# A nanobody interface on ACP S-malonyltransferase

The target was a bacterial ACP S-malonyltransferase, possibly a single domain of it. Its binding site combined a helical stretch, a short strand and neighboring loops, with several acidic side chains among them.

Target sequence: MPKIMADHNAEGHLDALLNIWTSSAWNEVWRDASCDVESFQRLGIRHDTRDDELWRLCQQEGIILITGNRNAEGDDSLEVTIVNHRDEDSLPVLTIGDPTRLLKDRAYAARVAEQILEYVLDLENLRGVGRLYVP

Starting nanobody (VHH) sequence: QVQLQESGGGLVQAGGSLRLSCAASGSFTSILLMGWYRQAPGKQRELLASINFFGNTLYADSVKDRFTISRDNAKNTVYLQINSLKPEDTAVYYCNSLIRVTSRHQSRYWGQGTQVTVSS

Modelled complex:
Amino acid sequence: MPKIMADHNAEGHLDALLNIWTSSAWNEVWRDASCDVESFQRLGIRHDTRDDELWRLCQQEGIILITGNRNAEGDDSLEVTIVNHRDEDSLPVLTIGDPTRLLKDRAYAARVAEQILEYVLDLENLRGVGRLYVP
Amino acid sequence: QVQLQESGGGLVQAGGSLRLSCAASGSFTSILLMGWYRQAPGKQRELLASINFFGNTLYADSVKDRFTISRDNAKNTVYLQINSLKPEDTAVYYCNSLIRVTSRHQSRYWGQGTQVTVSS
């Protein structure tokens, strides 16, 4: 069923989101999503895997990649990869709009958690989109 | 601000056809996904059809032989041709679109709905 993974800069953010999703308030919706969580360790790949290679692997393995907002930092090699290689079957990359705020602001983290679940549950309609910001 | 405007609903005899239209207007950079939903009295809103950035379409099984989604990118408009209408197709039909408003932000927008009533 759907699979998600954080890039190397967003692993702590995904941990925070998992704490939300597995809490008693959210756990029923989380179980219904039947979402597997992947990692560099589970996939047997290097933690320093390049963006283009990671994106391609995620596409091959049916994994929705979660990233931080690299555009705010002026470096977006992942965007170049997406623009150059996506097609109508490609899974979107979900980019956390404000990664720092996610770790400090419970209401914001809940909004991110909700929107990721919304997109994961609506995945077949979102193929080909390339990148979606959460929120 | 972004607006979706539906049109084309109405009263129609069973076996008939309608063409629904939904035009997106306002300030935005691109349309990522457009689709049609419906909601009958006492039922949950359901997805009928969608068309994405590449022109790839998705249909609900209940309608895929009778409904056709298409778009006109120059007009930012999506269409739903609804054929062989049955009384159970009576519902409010809603346009929905996922729209990239700025380079780092997208939002989902809904139209106001258009009533389709199919008489037997």

All structures were modelled, and computation rather than experiment decided whether a mutation strengthened, weakened or preserved binding. Each design was compared with its parent, the best design up to that point. Residues are numbered sequentially along each chain, not by an antibody scheme.

## CDR2 at the target's loops and CDR3 along its strand

Asn52Thr on the binder sharply decreased predicted affinity. In CDR2, Asn52 had hydrogen-bonded to the backbone of target Arg127, whereas threonine only grazed Arg127 and Asn125, perhaps for lack of reach. Binder Asn56 gained a hydrogen bond to the backbone of target Glu88, and binder Arg108 lost its salt bridge to target Glu118.

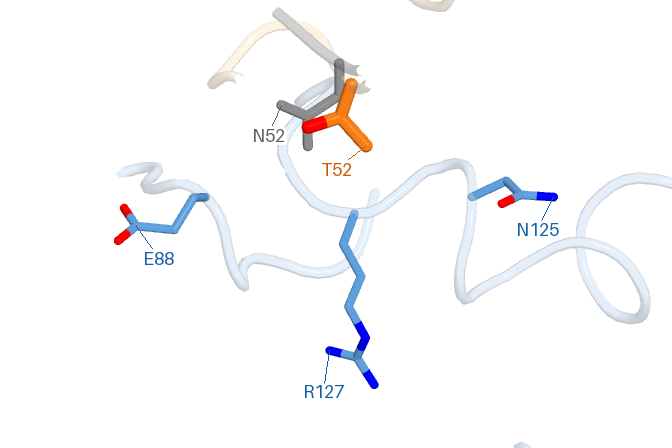
Asn52Thr, with the old side chain in gray, the new one in orange, and target Glu88, Asn125 and Arg127 in blue. Each close-up shows one of several predicted models, with close polar atoms joined by dashes; the description keeps to bonds found in a majority of the models.

Arg104Leu was predicted to underperform the parent. This CDR3 arginine had rested against target Ala72 and Tyr133, and the shorter leucine kept only Tyr133. The bridge from binder Arg108 to target Glu118 also disappeared.

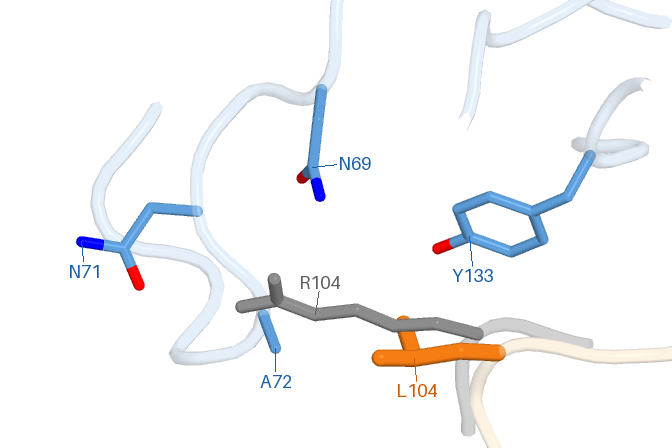
Arg104Leu beside target Asn69, Asn71, Ala72 and Tyr133.

Arg100Asp left the binder holding the target far less tightly in the prediction. Arg100 in CDR3 had hydrogen-bonded to the backbone of target Arg131, and the mutant could not be placed reliably. A new negative charge may have suited this acidic site poorly.

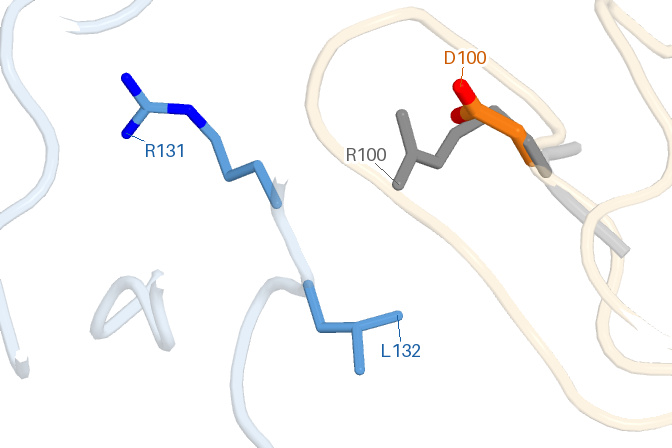
Arg100Asp beside target Arg131 and Leu132.

## CDR1 and the surrounding contacts

The Leu32Trp/Phe54Leu design was computed to engage the target much less strongly than the parent did. Leu32 in CDR1 had touched target Val129, while Phe54 in CDR2 had covered target Asp87, Glu88 and Gly128. No dependable bound arrangement emerged, so crowding by tryptophan and loss of the phenyl ring both remained possible causes.

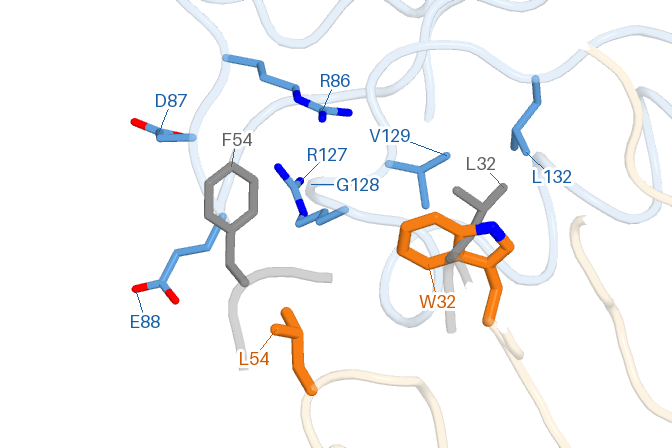
Leu32Trp/Phe54Leu near target Asp87, Glu88, Gly128 and Val129.

Leu32Tyr/Leu98Asn was predicted to be strongly destabilizing for binding. It replaced the leucine against target Val129 and a CDR3 leucine that skimmed target Tyr119, Leu126 and Leu132. The binder's placement was again uncertain. A bulky ring at position 32 or a polar amide beside that hydrophobic patch could have been responsible.

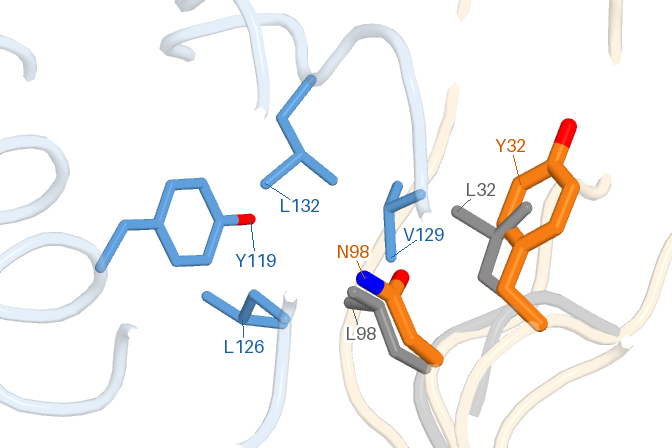
Leu32Tyr/Leu98Asn laid onto the parent's pose, near target Tyr119, Leu126, Val129 and Leu132.

With Ser103Trp/Arg104His in CDR3, affinity was expected to decrease. Ser103 had hardly met target Tyr133, and tryptophan found a contact with target Glu73. Histidine, like leucine before it, kept target Tyr133 but gave up Ala72, and binder Arg108 again lost target Glu118. The resemblance suggested a cost of removing Arg104, although tryptophan's own effect was not isolated.

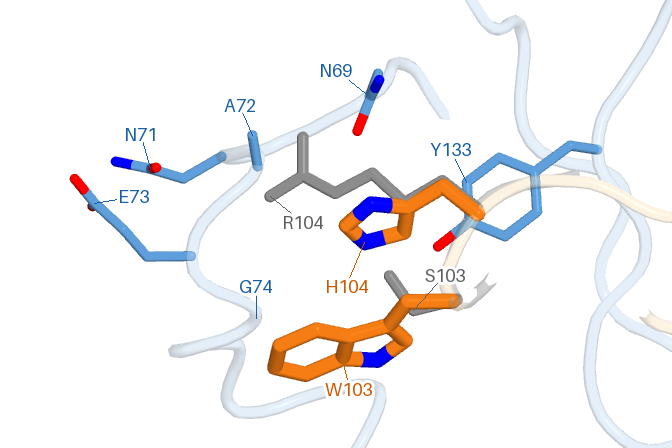
Ser103Trp/Arg104His near target Ala72, Glu73 and Tyr133.

## CDR2 at the acidic loop and CDR3 at the target backbone

Asn56Lys increased predicted affinity over the parent, which was still the starting nanobody. Asn56 in CDR2 had only brushed target Glu88. Lysine lay against that residue and formed a salt bridge with target Asp89, so its length and positive charge plausibly suited this acidic loop. The bridge between binder Arg108 and target Glu118 was lost here too, showing that this loss need not spoil a design. Asn56Lys was carried forward.

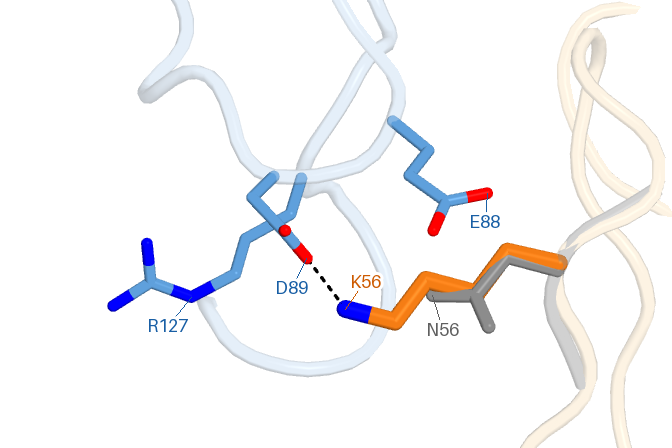
Asn56Lys beside target Glu88, Asp89 and Arg127.

Phe54Trp/Arg100Thr roughly matched the new parent in computed binding. Tryptophan retained the phenylalanine's contacts with target Arg86, Asp87, Glu88 and Gly128 and added a hydrogen bond to the Gly128 backbone. Threonine gave up the bond to target Arg131 without finding a lasting partner, and binder Lys56 slipped off target Glu88. Neither mutation was kept.

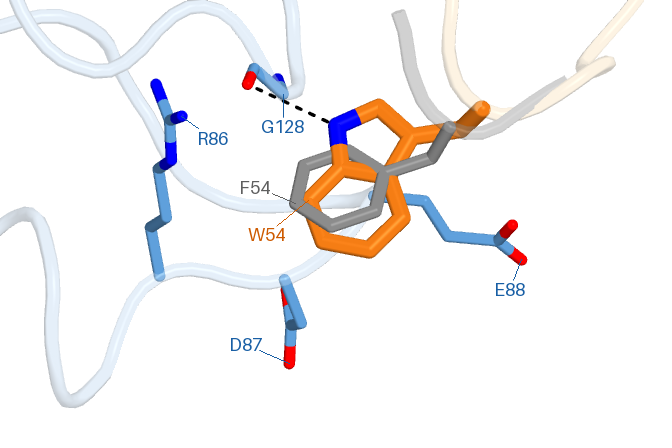
Phe54Trp beside target Arg86, Asp87, Glu88 and Gly128.

Arg100Met left predicted binding about as tight as before and was not retained. Methionine made only glancing contact with target Arg131, and binder Leu58 lost contact with target Glu124. The arginine's hydrogen bond therefore looked dispensable, suggesting that the earlier penalty had come from introducing aspartate.

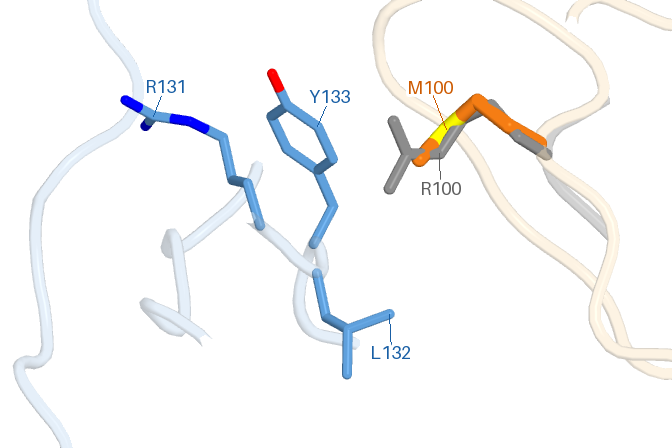
Arg100Met beside target Arg131, Leu132 and Tyr133.

## The helical stretch and its borders

The Leu33Tyr design engaged the target more strongly than the parent in the model. Both side chains at this CDR1 position sat against target Asn125, so the direct contact did not explain the gain. Elsewhere, binder Leu98 settled onto target Tyr119 and binder Arg108 recovered target Glu118, while binder Phe54 and Lys56 lost contact with target Arg86 and Glu88, respectively. The larger ring may have shifted the binder toward the helical stretch. Leu33Tyr joined Asn56Lys in the parent.

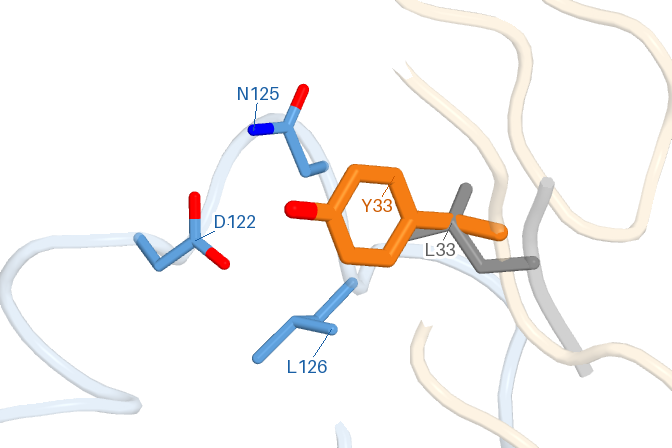
Leu33Tyr beside target Asp122, Asn125 and Leu126.

Leu98Pro/His105Tyr was computed to destabilize binding severely. Within CDR3, Leu98 had leaned on target Tyr119, and His105 had scarcely reached target Tyr133. The mutant gave no trustworthy complex. Proline restricts the backbone and lacks an amide hydrogen, so it may have distorted the base of the loop, but the tyrosine could also have contributed.

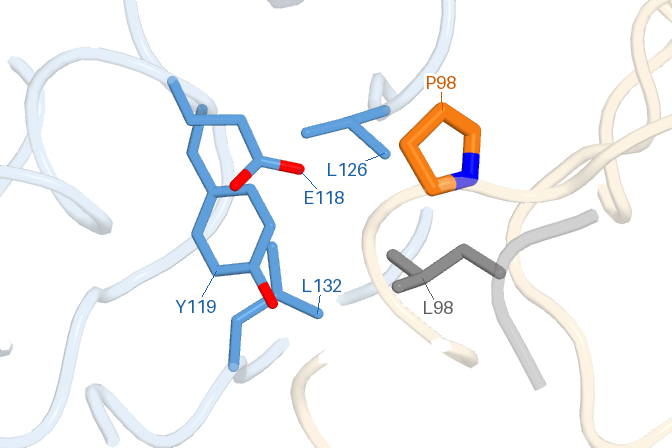
Leu98Pro laid onto the parent's pose, near target Glu118, Tyr119, Leu126 and Leu132.

With Leu58Gln/Gln106Ala, expected affinity fell steeply. Gln106 in CDR3 had hydrogen-bonded to target Tyr119 and the backbone of Tyr133 while lying against Leu132 and Tyr133. Alanine, with no side-chain amide, merely skimmed target Gln115 and Tyr119. In CDR2, position 58 traded contact with target Glu124 for a hydrogen bond to Asn125.

Binder Tyr33 gained contacts with target Asp122 and Leu126, including a hydrogen bond to the former, while binder Phe54 lost target Asp87 and binder Arg104 lost a hydrogen bond to target Asn69. Removal of the Gln106 network was a plausible cause of the drop, though the two mutations were not separated.

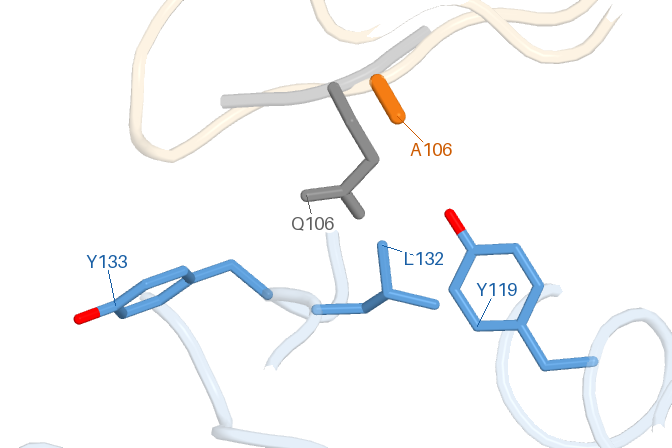
Gln106Ala beside target Tyr119, Leu132 and Tyr133.

Tyr33Phe on the binder gave a predicted affinity close to the parent's. Phenylalanine still sat against target Asn125, and binder Phe54 regained target Arg86. This suggested that the ring mattered more than the hydroxyl at position 33. Tyrosine stayed in the parent.

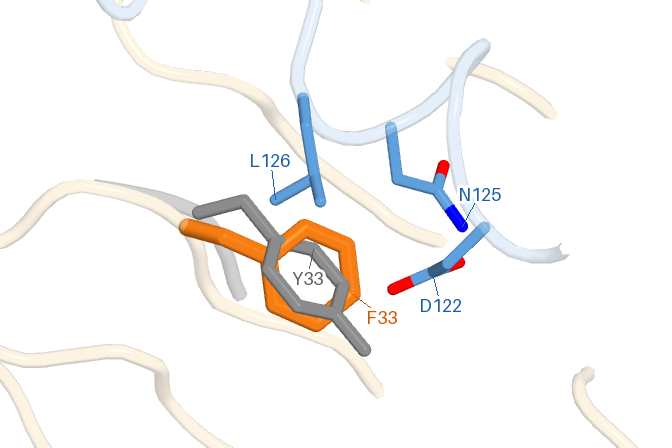
Tyr33Phe beside target Asp122, Asn125 and Leu126.

Tyr33Leu/Arg108Ile underperformed the parent in modelled binding. Leucine kept the contact with target Asn125, but isoleucine in CDR3 could not replace the arginine's salt bridges to target Glu118 and Asp122, and binder Leu98 left target Tyr119. New CDR2 contacts with target Arg86 and Glu88 did not make up the difference. Because this design also reversed a favorable mutation, the cost of losing Arg108 remained unknown.

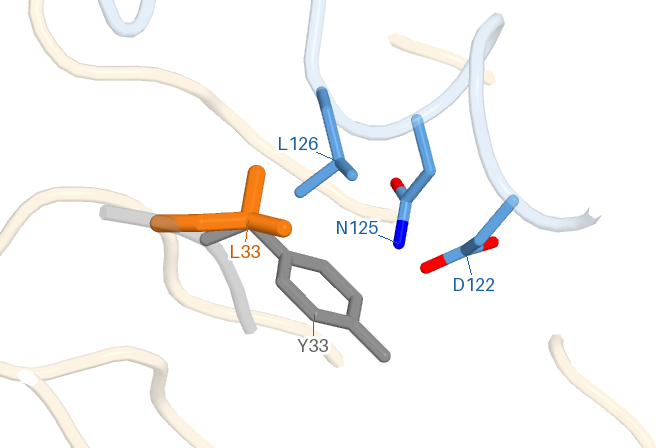
Tyr33Leu beside target Asp122, Asn125 and Leu126.

Asn52Thr/Arg100Ala was predicted to leave the binder holding the target more tightly, and both mutations were kept. Position 52 exchanged its hydrogen bond to the backbone of target Arg127 for close contact with Asn125. Alanine lost the bond to target Arg131 and had no persistent partner. Meanwhile, binder Phe53 gained contact with target Gly128, and binder Phe54 with target Arg86.

Asn52Thr alone had been strongly unfavorable in the starting nanobody. Alongside Tyr33, Lys56 and Ala100, it may have let CDR2 settle differently, although neither new mutation could be credited separately. An outcome in one parent was thus a poor guide to a new combination.

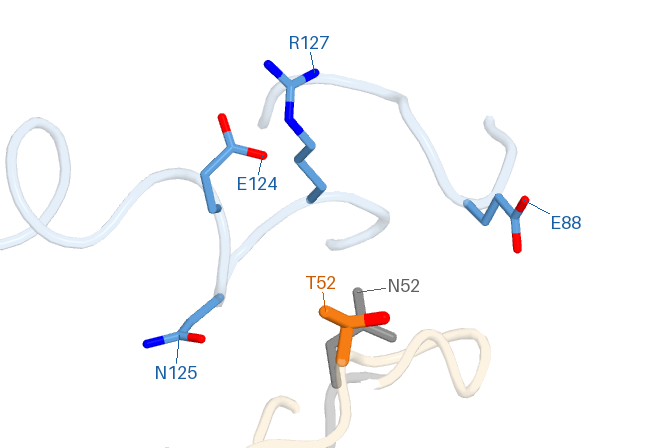
Asn52Thr beside target Glu88, Glu124, Asn125 and Arg127.

## The interface as a whole

The best design overall carried Leu33Tyr/Asn52Thr/Asn56Lys/Arg100Ala. It was predicted to bind far better than the starting nanobody, and its interface was modelled with confidence.

Final sequence: QVQLQESGGGLVQAGGSLRLSCAASGSFTSILYMGWYRQAPGKQRELLASITFFGKTLYADSVKDRFTISRDNAKNTVYLQINSLKPEDTAVYYCNSLIAVTSRHQSRYWGQGTQVTVSS

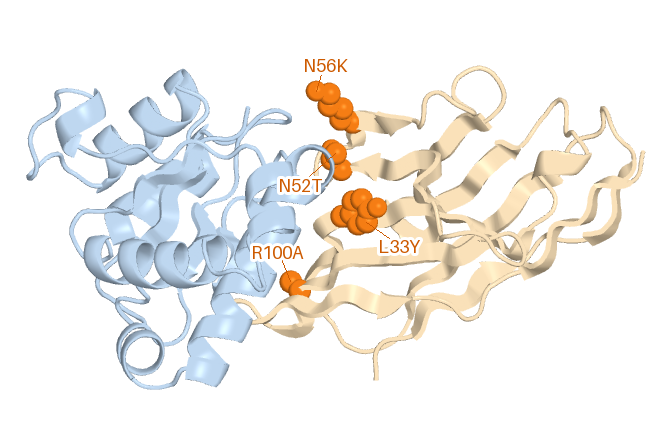
The final complex, with the target in pale blue, the binder in pale orange, and the side chains changed from the start as orange spheres.

The predictions favored an aromatic ring at binder position 33, against target Asn125, and a long, positive side chain at 56, reaching target Asp89. Threonine at 52 was favored only in the company of the other retained mutations. Position 100 accepted neutral residues and appeared to need no target contact.

The favored interface also kept aromatic rings at binder positions 53 and 54 over target Arg86 and Gly128, with binder Ser50 and Leu58 at target Asn125 and binder Leu32 on target Val129. In CDR3, Arg104 met target Tyr133, the Gln106 amide linked target Tyr119 to the strand, and Arg108 paired with target Glu118 and Asp122.

The predictions argued directly against aspartate at binder position 100 and leucine at 104. On the weaker evidence of paired mutations, they also discouraged large aromatics at 32, asparagine or proline at 98, and removal of the amide at 106 or the positive charge at 108.